The target is the helix-turn-helix domain of a Rhodococcus resolvase: MALAALEPKDLLAVWSLDRLAHSLAHLLDTVDRIRDKGAGLWSISEDIDTADPDTGPPILEIFAALKDCQRAIRREDALIGLAAARRRGRVGGRPPALTDTAVAQARTMKAHGATVTEIAGVLGVARSTVHRCLA

The starting binder is a nanobody: EVQLVESGGGLVQAGGSLRLFCAASGFTVRGENIAWLRQAPGKRREWVALIKRNGRTAYADSVKDRFTISRDNAKNTVSLQMNSLKPEDTAIYFCARVRRGEPPLWGQGTQVTVSS

Predicted starting complex, target first:
């Protein structure tokens, strides 16, 4: 039975969990989708039956905890990536030096009366970069 | 020694019937989940029927209304009645005991061949 065809109160039966998903992340997402549709999951070899009134609720609690764990891991990874980006910003190299062509253009524009603000706008650089270039 | 032994396979014409038996040794089928699966050449093993320890049964869509699984506690067997057989039902049929937290205990299988 295709997952998209599930209706409320349907029971999706599979031999094993690995028949349902390609990864743990995929499995957790698939179980959430089955539950959101109001359907049950029965994985035979593991004896998992989410619709069983005695064993279903604890099984669903475990899946929910694993999903929360996945969310927490993803959040920690994002914080690590953000910290790494902050370190790169703090240690970051100088803005690229203007090319010889861009320096010549900046000098020509200044010679014709352009302001530093106008030159920075044309070249797509900060005013401080233009100041250094023209100093 | 804990084992399952399947029997009752054979050659049958399309539209015919066959009854398979799964005999348990070293444990009782009472209180166990017992499944029937089948494997056609070149295909993955697929489940066809299950009887849960509480007596609930389930069937794969491909065999629903044609196959009936039942348990005989006195003989310590689980059987699979197969009616209205089709050539696509040709496979080696296995029974298995399934328990949470353990690999399935498999029988050796019995061949069912359905000729057109």
């Amino acid at each position: 039975m295709a997952l998209a065809a599930l209706e409320p109160k349907d029971l999706l039966a599979v031999w094993s969990l690995d028949r349902l998903a390609h990864s743990l992340a995929h499995l957790l997402d698939t179980v959430d989708r089955i539950r959101d549709k109001g359907a049950g999951l029965w994985s035979i070899s593991e004896d998992i039956d989410t619709a069983d009134p005695d064993t279903g609720p604890p099984i669903l609690e475990i899946f929910a905890a694993l999903k929360d764990c996945q969310r927490a891991i993803r959040r920690e990874d994002a914080l690590i990536g953000l910290a790494a980006a902050r370190r790169r910003g703090r240690v970051g190299g100088r803005p690229p030096a203007l090319t010889d062509t861009a320096v010549a253009q900046a000098r020509t524009m200044k010679a014709h009366g352009a302001t530093v603000t106008e030159i920075a706008g044309v070249l797509g650089v900060a005013r401080s970069t233009v100041h250094r270039c023209l100093a | 020694e804990v084992q399952l032994v399947e029997s009752g396979g054979g050659l049958v014409q399309a539209g015919g019937s066959l009854r398979l038996f799964c005999a348990a040794s070293g444990f009782t089928v009472r209180g166990e989940n017992i499944a029937w699966l089948r494997q056609a050449p070149g295909k993955r093993r697929e489940w066809v029927a299950l009887i849960k320890r509480n007596g609930r049964t389930a069937y794969a869509d491909s065999v629903k209304d044609r196959f009936t699984i039942s348990r005989d506690n006195a003989k310590n067997t689980v059987s699979l009645q197969m009616n209205s057989l089709k050539p696509e039902d040709t496979a080696i049929y296995f029974c298995a005991r399934v328990r949470r937290g353990e690999p399935p205990l498999w029988g050796q299988g019995t061949q069912v061949t359905v000729s057109s």

The site has a greasy patch, made of the target's Trp15, Trp42 and Ile44, beside an acidic stretch running from Glu46 through Asp47, Asp49 and Asp52 to Asp54. The nanobody initially covers the patch with Leu37, Trp47, Leu50, Val98 and their neighbours, while its CDR2 loop offers Lys52, Arg53 and Arg56 to the acids. Numbering is sequential along each chain and follows no antibody scheme. All structures and binding effects here are model predictions, so experiments might show something different.

What does K52I+R56M+V98F do to the starting design? Predicted binding is far weaker, and the model cannot place the mutant with any confidence. The binder's Lys52 had formed salt bridges with target Asp49 and Asp52, and its Arg56 with Asp49. Losing both charges could be responsible, as could a bulkier residue at 98 against target Trp15.

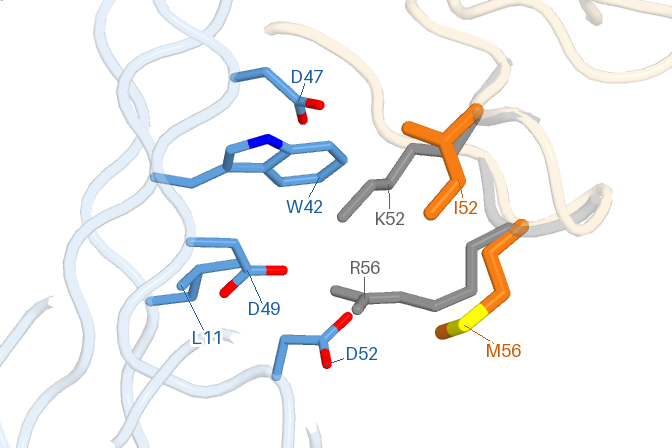
K52I and R56M, laid onto the starting pose near target Trp42, Asp49 and Asp52, with old side chains gray, new ones orange and target residues blue. In every panel, a dashed line is a polar contact in that particular model; the discussion ignores those that don't recur across predictions.

How does L50G+K52G fare? The modelled interaction gets stronger, and this mutant becomes the current lead. That is surprising, because the glycines only graze target Trp42, giving up Leu50's packing and Lys52's salt bridges. Elsewhere, binder Arg56 gains contact with target Leu11 and Val98 with Ile44, while the framework lets go of target Arg19. Trimming CDR2 may allow the nanobody to settle differently.

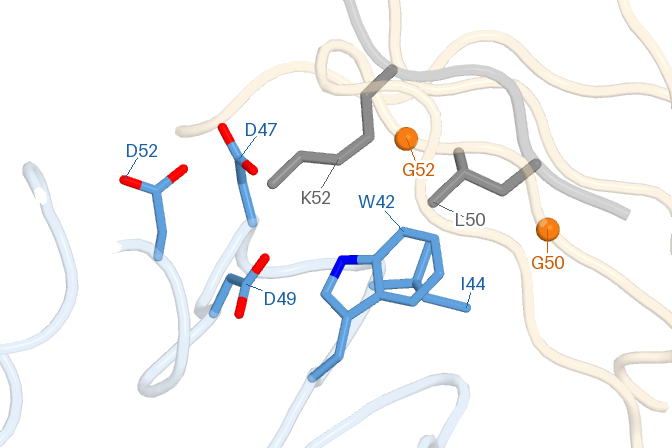
L50G and K52G beside target Trp42, Ile44, Asp47, Asp49 and Asp52.

What happens with G50V+R53K+N54K? The result is a better predicted binder, which takes over as the current lead. Binder Val50 restores packing against target Trp42 and Ile44, and Lys53 keeps the salt bridge to Asp47. Binder Lys54 trades asparagine's hydrogen bond to target Asp49 for salt bridges with Asp52 and Asp54. Both the added packing and the added charge suit this surface, though their shares cannot be separated.

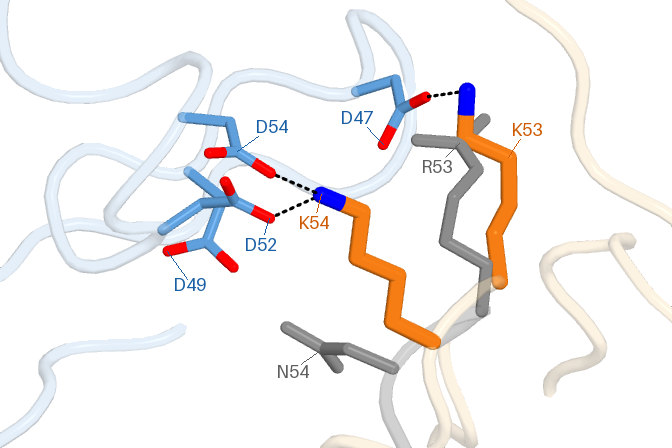
R53K and N54K among the target's Asp47, Asp49, Asp52 and Asp54.

Does the reversion K53R matter? Predicted binding is about the same, so lysine stays. Either side chain forms a salt bridge with target Asp47, which suggests that the charge matters more than the group carrying it.

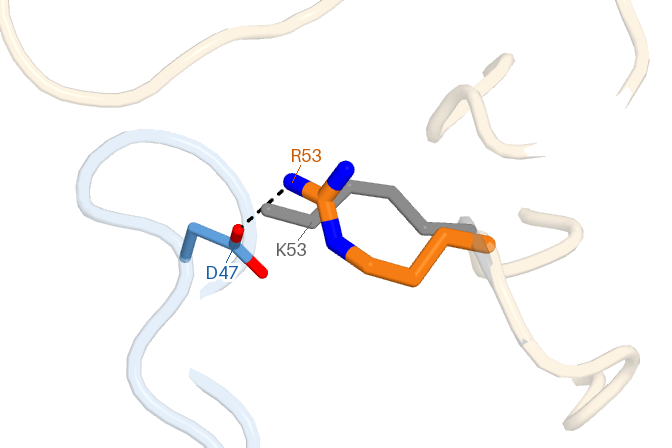
K53R next to target Asp47.

What about R100S, in CDR3? The predicted effect is roughly neutral, and the current lead stands. Binder Arg100 rests against target Glu46, whereas serine hydrogen bonds to that residue's backbone. A small polar group apparently serves as well as a long charged one.

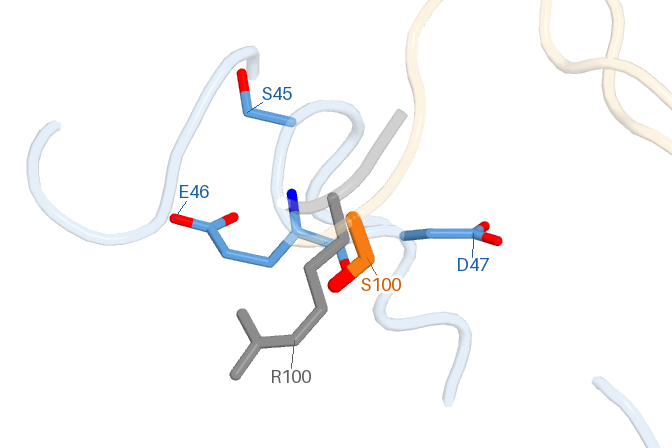
R100S alongside target Ser45, Glu46 and Asp47.

What comes of A35M, in CDR1? This mutant is expected to be a much weaker binder and is dropped. Alanine touches target Trp15, and methionine reaches Ile44 as well. However, binder Leu37 and Trp47 both lose contact with Trp15, and Trp47 also loses Ile44. The longer side chain seems to prop apart surfaces that already fit.

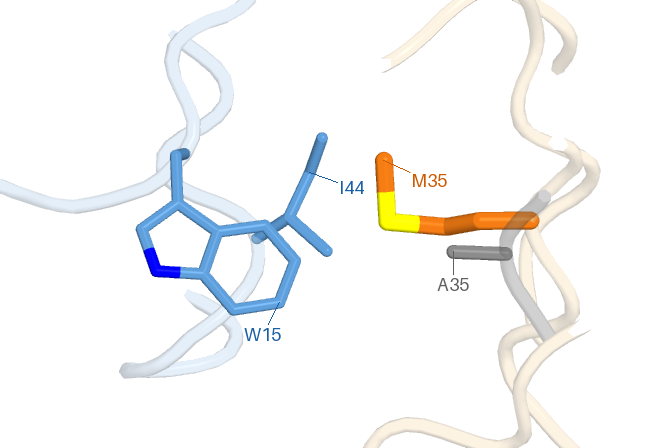
A35M facing target Trp15 and Ile44.

How does K54R+R99S compare with the current lead? Predicted binding is weaker, so neither change is kept. Binder Arg54 retains the salt bridges to target Asp52 and Asp54 but loses lysine's packing against Asp52, and binder Arg56 stops packing against Asp49. Position 99 only brushes target Ser45 either way. A looser CDR2 fit or the lost positive charge could explain the drop.

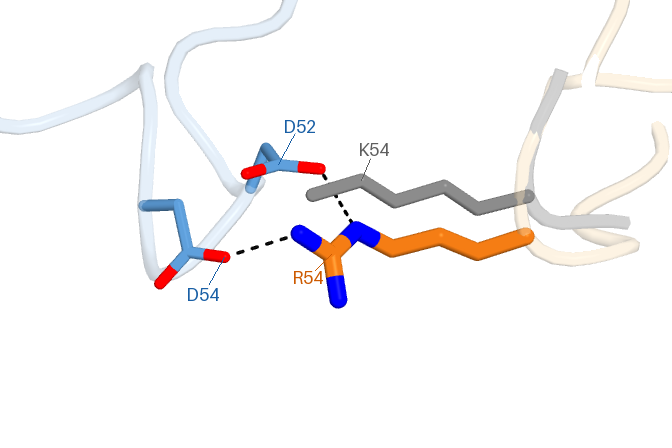
K54R with the target's Asp52 and Asp54.

Where does I51L+K53L+V98L land? It is a far poorer predicted binder and is set aside. Leucine at binder position 53 cannot form the salt bridge to target Asp47, a plausible cost. Leu98 keeps target Trp15 but misses Ile44 and Ser45, which valine reached, and position 51 loses its faint contact with Trp42.

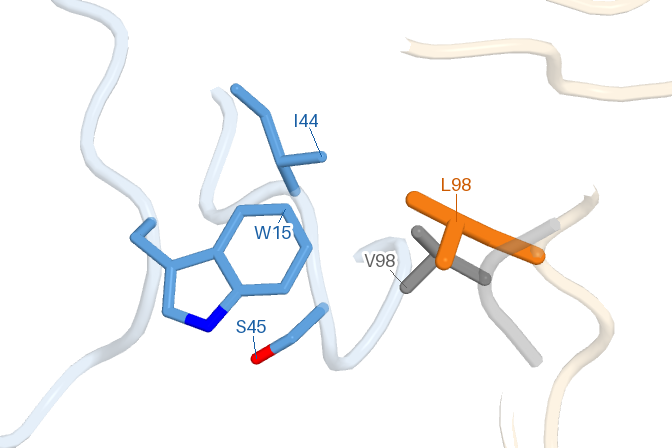
V98L near target Trp15, Ile44 and Ser45.

What difference does R100K make? Predicted binding is essentially unchanged, and arginine stays. Lysine lies against target Glu46 just as arginine does. Together with the serine result, this suggests that binder position 100 is tolerant.

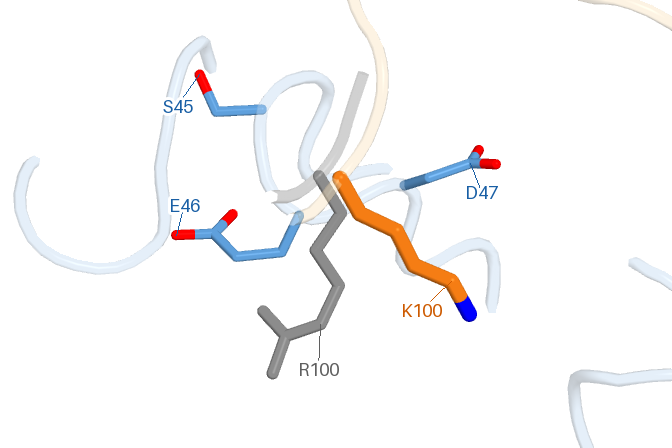
R100K by target Ser45, Glu46 and Asp47.

What is the effect of A58R+R99H? The modelled interaction gets much weaker, and the pair is discarded. Binder Arg58 keeps alanine's contact with target Trp42 and adds Leu11, but this puts a large charged group on a greasy surface. It may also crowd binder Arg56, which loses its packing against target Asp49. His99, like the arginine it replaces, hardly meets the target.

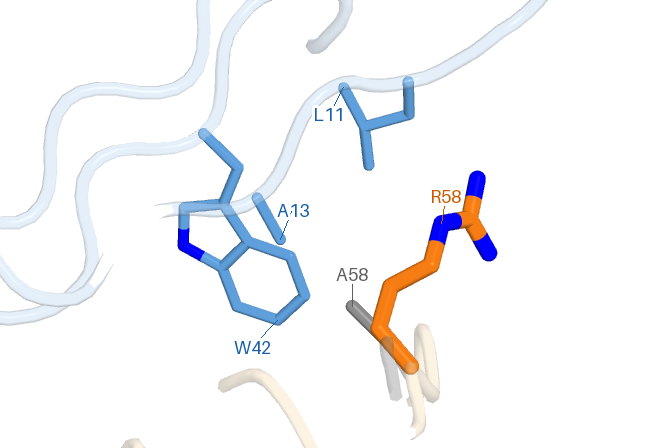
A58R against target Leu11, Ala13 and Trp42.

How does the binder respond to I51L+R56S+P104L? The predicted effect is strongly negative, so the current lead holds. Binder Arg56 lies along target Leu11, Trp42 and Asp49, forms a salt bridge with Asp49 and hydrogen bonds to the backbone of Ala51. Serine keeps only the Trp42 contact, making it the likeliest cause. Binder Leu51 drifts off the target, and Leu104's closer contact with target Trp15 does not compensate.

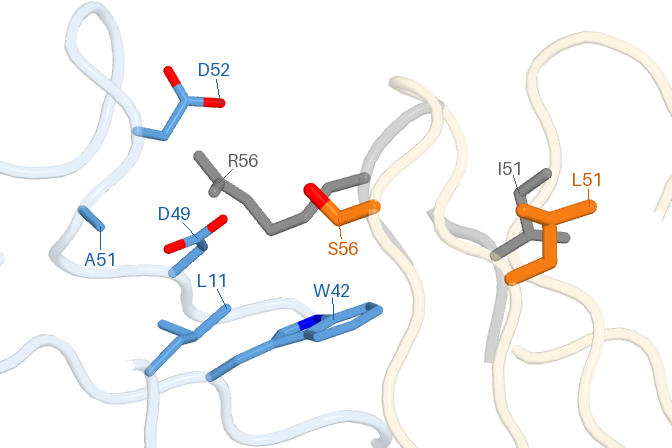
R56S and I51L near target Leu11, Trp42, Asp49, Ala51 and Asp52.

What do we get from I51T+G52L+R100T? Predicted binding is far weaker, and none of the changes survives. Binder Leu52 packs against target Trp42 and Thr100 hydrogen bonds to Asp47, while Thr51 makes no lasting contact. Meanwhile binder Asn33 and Lys53 both lose target Asp47, and Lys54 loses Asp54. The framework also returns to target Arg19, so bulk at 52 may push the nanobody back toward its starting position.

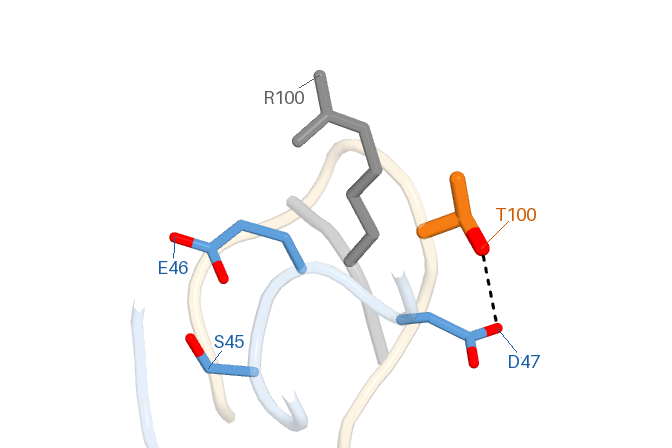
R100T beside target Ser45, Glu46 and Asp47.

How does A35L+R56G turn out? The mutant is expected to be a much weaker binder, with no reliable docked structure, and is left behind. It enlarges the binder's alanine facing target Trp15 and removes the arginine spanning Leu11, Trp42 and Asp49. Earlier mutants make both changes suspect.

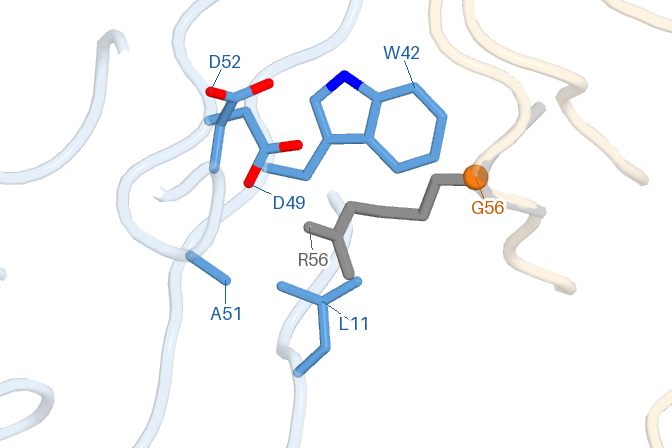
R56G, laid onto the current lead's pose near target Leu11, Trp42 and Asp49.

What does N33D+V50S+R99S bring? The modelled interaction gets far weaker, leaving the current lead in place. Binder Asn33 hydrogen bonds to target Asp47, whereas aspartate sets one negative charge beside another and probably repels it. Binder Ser50 still touches target Trp42 and Ile44, but a hydroxyl is a less natural partner for them than valine. Position 99 stays marginal.

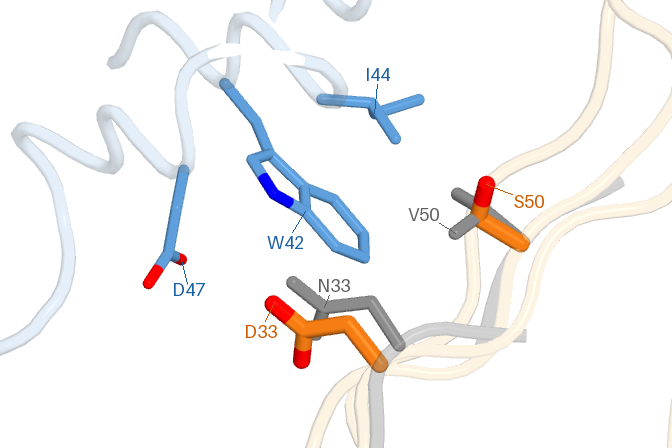
N33D and V50S with target Trp42, Ile44 and Asp47.

And V50M on its own? Predicted binding is stronger, and this mutant becomes the current lead. Methionine keeps valine's contacts with target Trp42 and Ile44 and extends to Trp15, so its long, flexible chain appears to fill the patch better. Binder Trp47 gives up target Ile44, but Asn33 picks it up, and binder Trp106 gains Trp15.

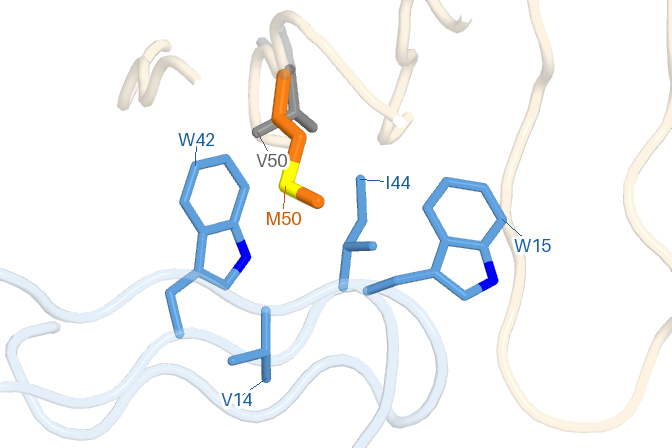
V50M amid target Val14, Trp15, Trp42 and Ile44.

How does N33Y+M50K+T57N perform? It is a much poorer predicted binder, with no trustworthy placement on the target, and is rejected. Lysine at binder position 50 would bury a charge among target Trp15, Trp42 and Ile44. Tyrosine may not fit where binder Asn33 met target Ile44 and Asp47. Binder Thr57 had only skimmed Trp42, so its role is unclear.

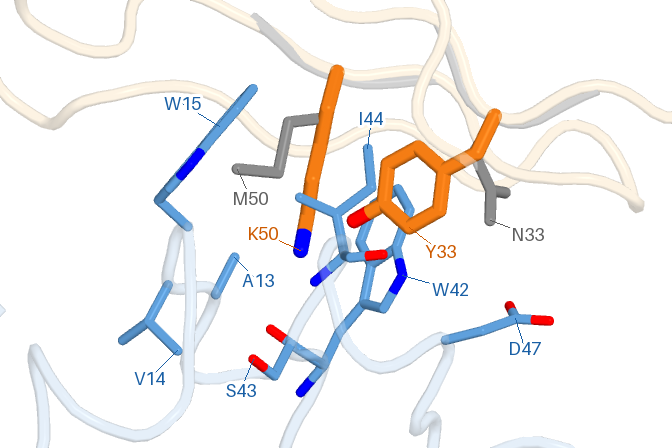
N33Y and M50K, laid onto the current lead's pose near target Trp15, Trp42, Ile44 and Asp47.

What follows from K54N+V98L+E102S? The predicted effect is negative, and the current lead is retained. Binder Asn54 hydrogen bonds to target Asp49 and Asp52, replacing lysine's salt bridges to Asp52 and Asp54, which is the most evident loss. Binder Leu98 this time holds target Trp15 and Ile44 and adds Ser45. Position 102 has no stable contact before or after.

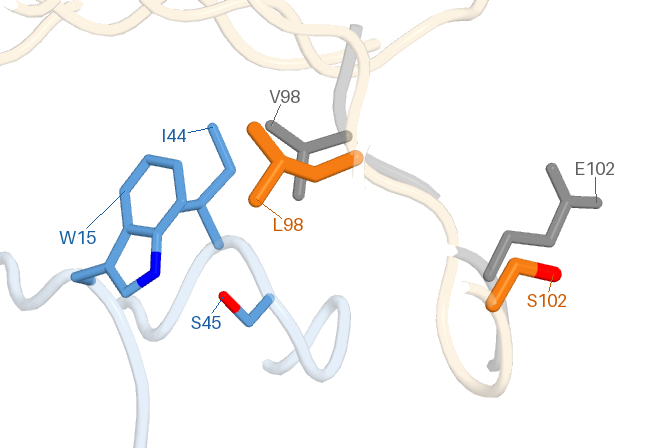
V98L and E102S, shown with target Trp15, Ile44 and Ser45.

What is the outcome of I34W+K53N+R56T? Predicted binding is much weaker, the model finds no convincing arrangement, and the changes are dropped. The binder loses the charges that paired with target Asp47 and Asp49. It also gains a large tryptophan where Ile34 scarcely touched target Ile44, which might disturb the nanobody's own packing.

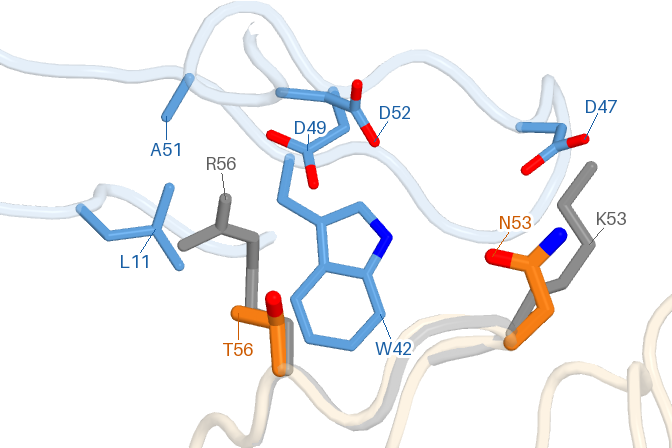
K53N and R56T, laid onto the current lead's pose near target Trp42, Asp47 and Asp49.

The best design overall carries L50M+K52G+R53K+N54K. It is a far better predicted binder than the start, and its interface is modelled with confidence: EVQLVESGGGLVQAGGSLRLFCAASGFTVRGENIAWLRQAPGKRREWVAMIGKKGRTAYADSVKDRFTISRDNAKNTVSLQMNSLKPEDTAIYFCARVRRGEPPLWGQGTQVTVSS

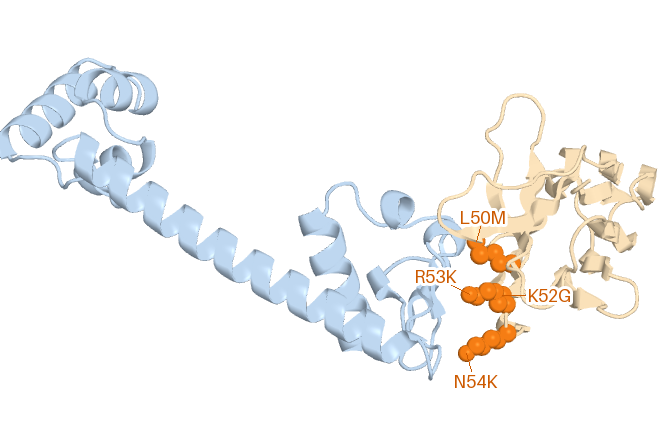
The final complex, with the target pale blue, the binder pale orange and side chains that differ from the start as orange spheres.

For this target, the predictions favor a snug hydrophobic centre. Methionine at binder position 50 spans target Trp15, Trp42 and Ile44 and outperforms valine. Binder Leu37, Trp47, Val98 and Trp106 complete the cover over Trp15. Position 35 does best as alanine, and small residues also seem preferable at 52 and 58, although those were only changed alongside others.

Along the acidic stretch, the predictions favor well-placed positive charge: lysine or arginine at binder position 53 for target Asp47, lysine at 54 for Asp52 and Asp54, and arginine at 56 for Asp49 and the neighbouring Leu11 and Trp42. Every mutant lacking Arg56 is predicted to bind far more weakly, though each carries other changes too. Neutral Asn33 on the binder suits target Asp47, and binder position 100 accepts arginine, lysine or serine.

The things to avoid appear to be an acid facing target Asp47, a charged or polar group in the greasy patch, the loss of the positive charges at binder positions 53, 54 and 56, and extra bulk that gains one contact while dislodging its neighbours.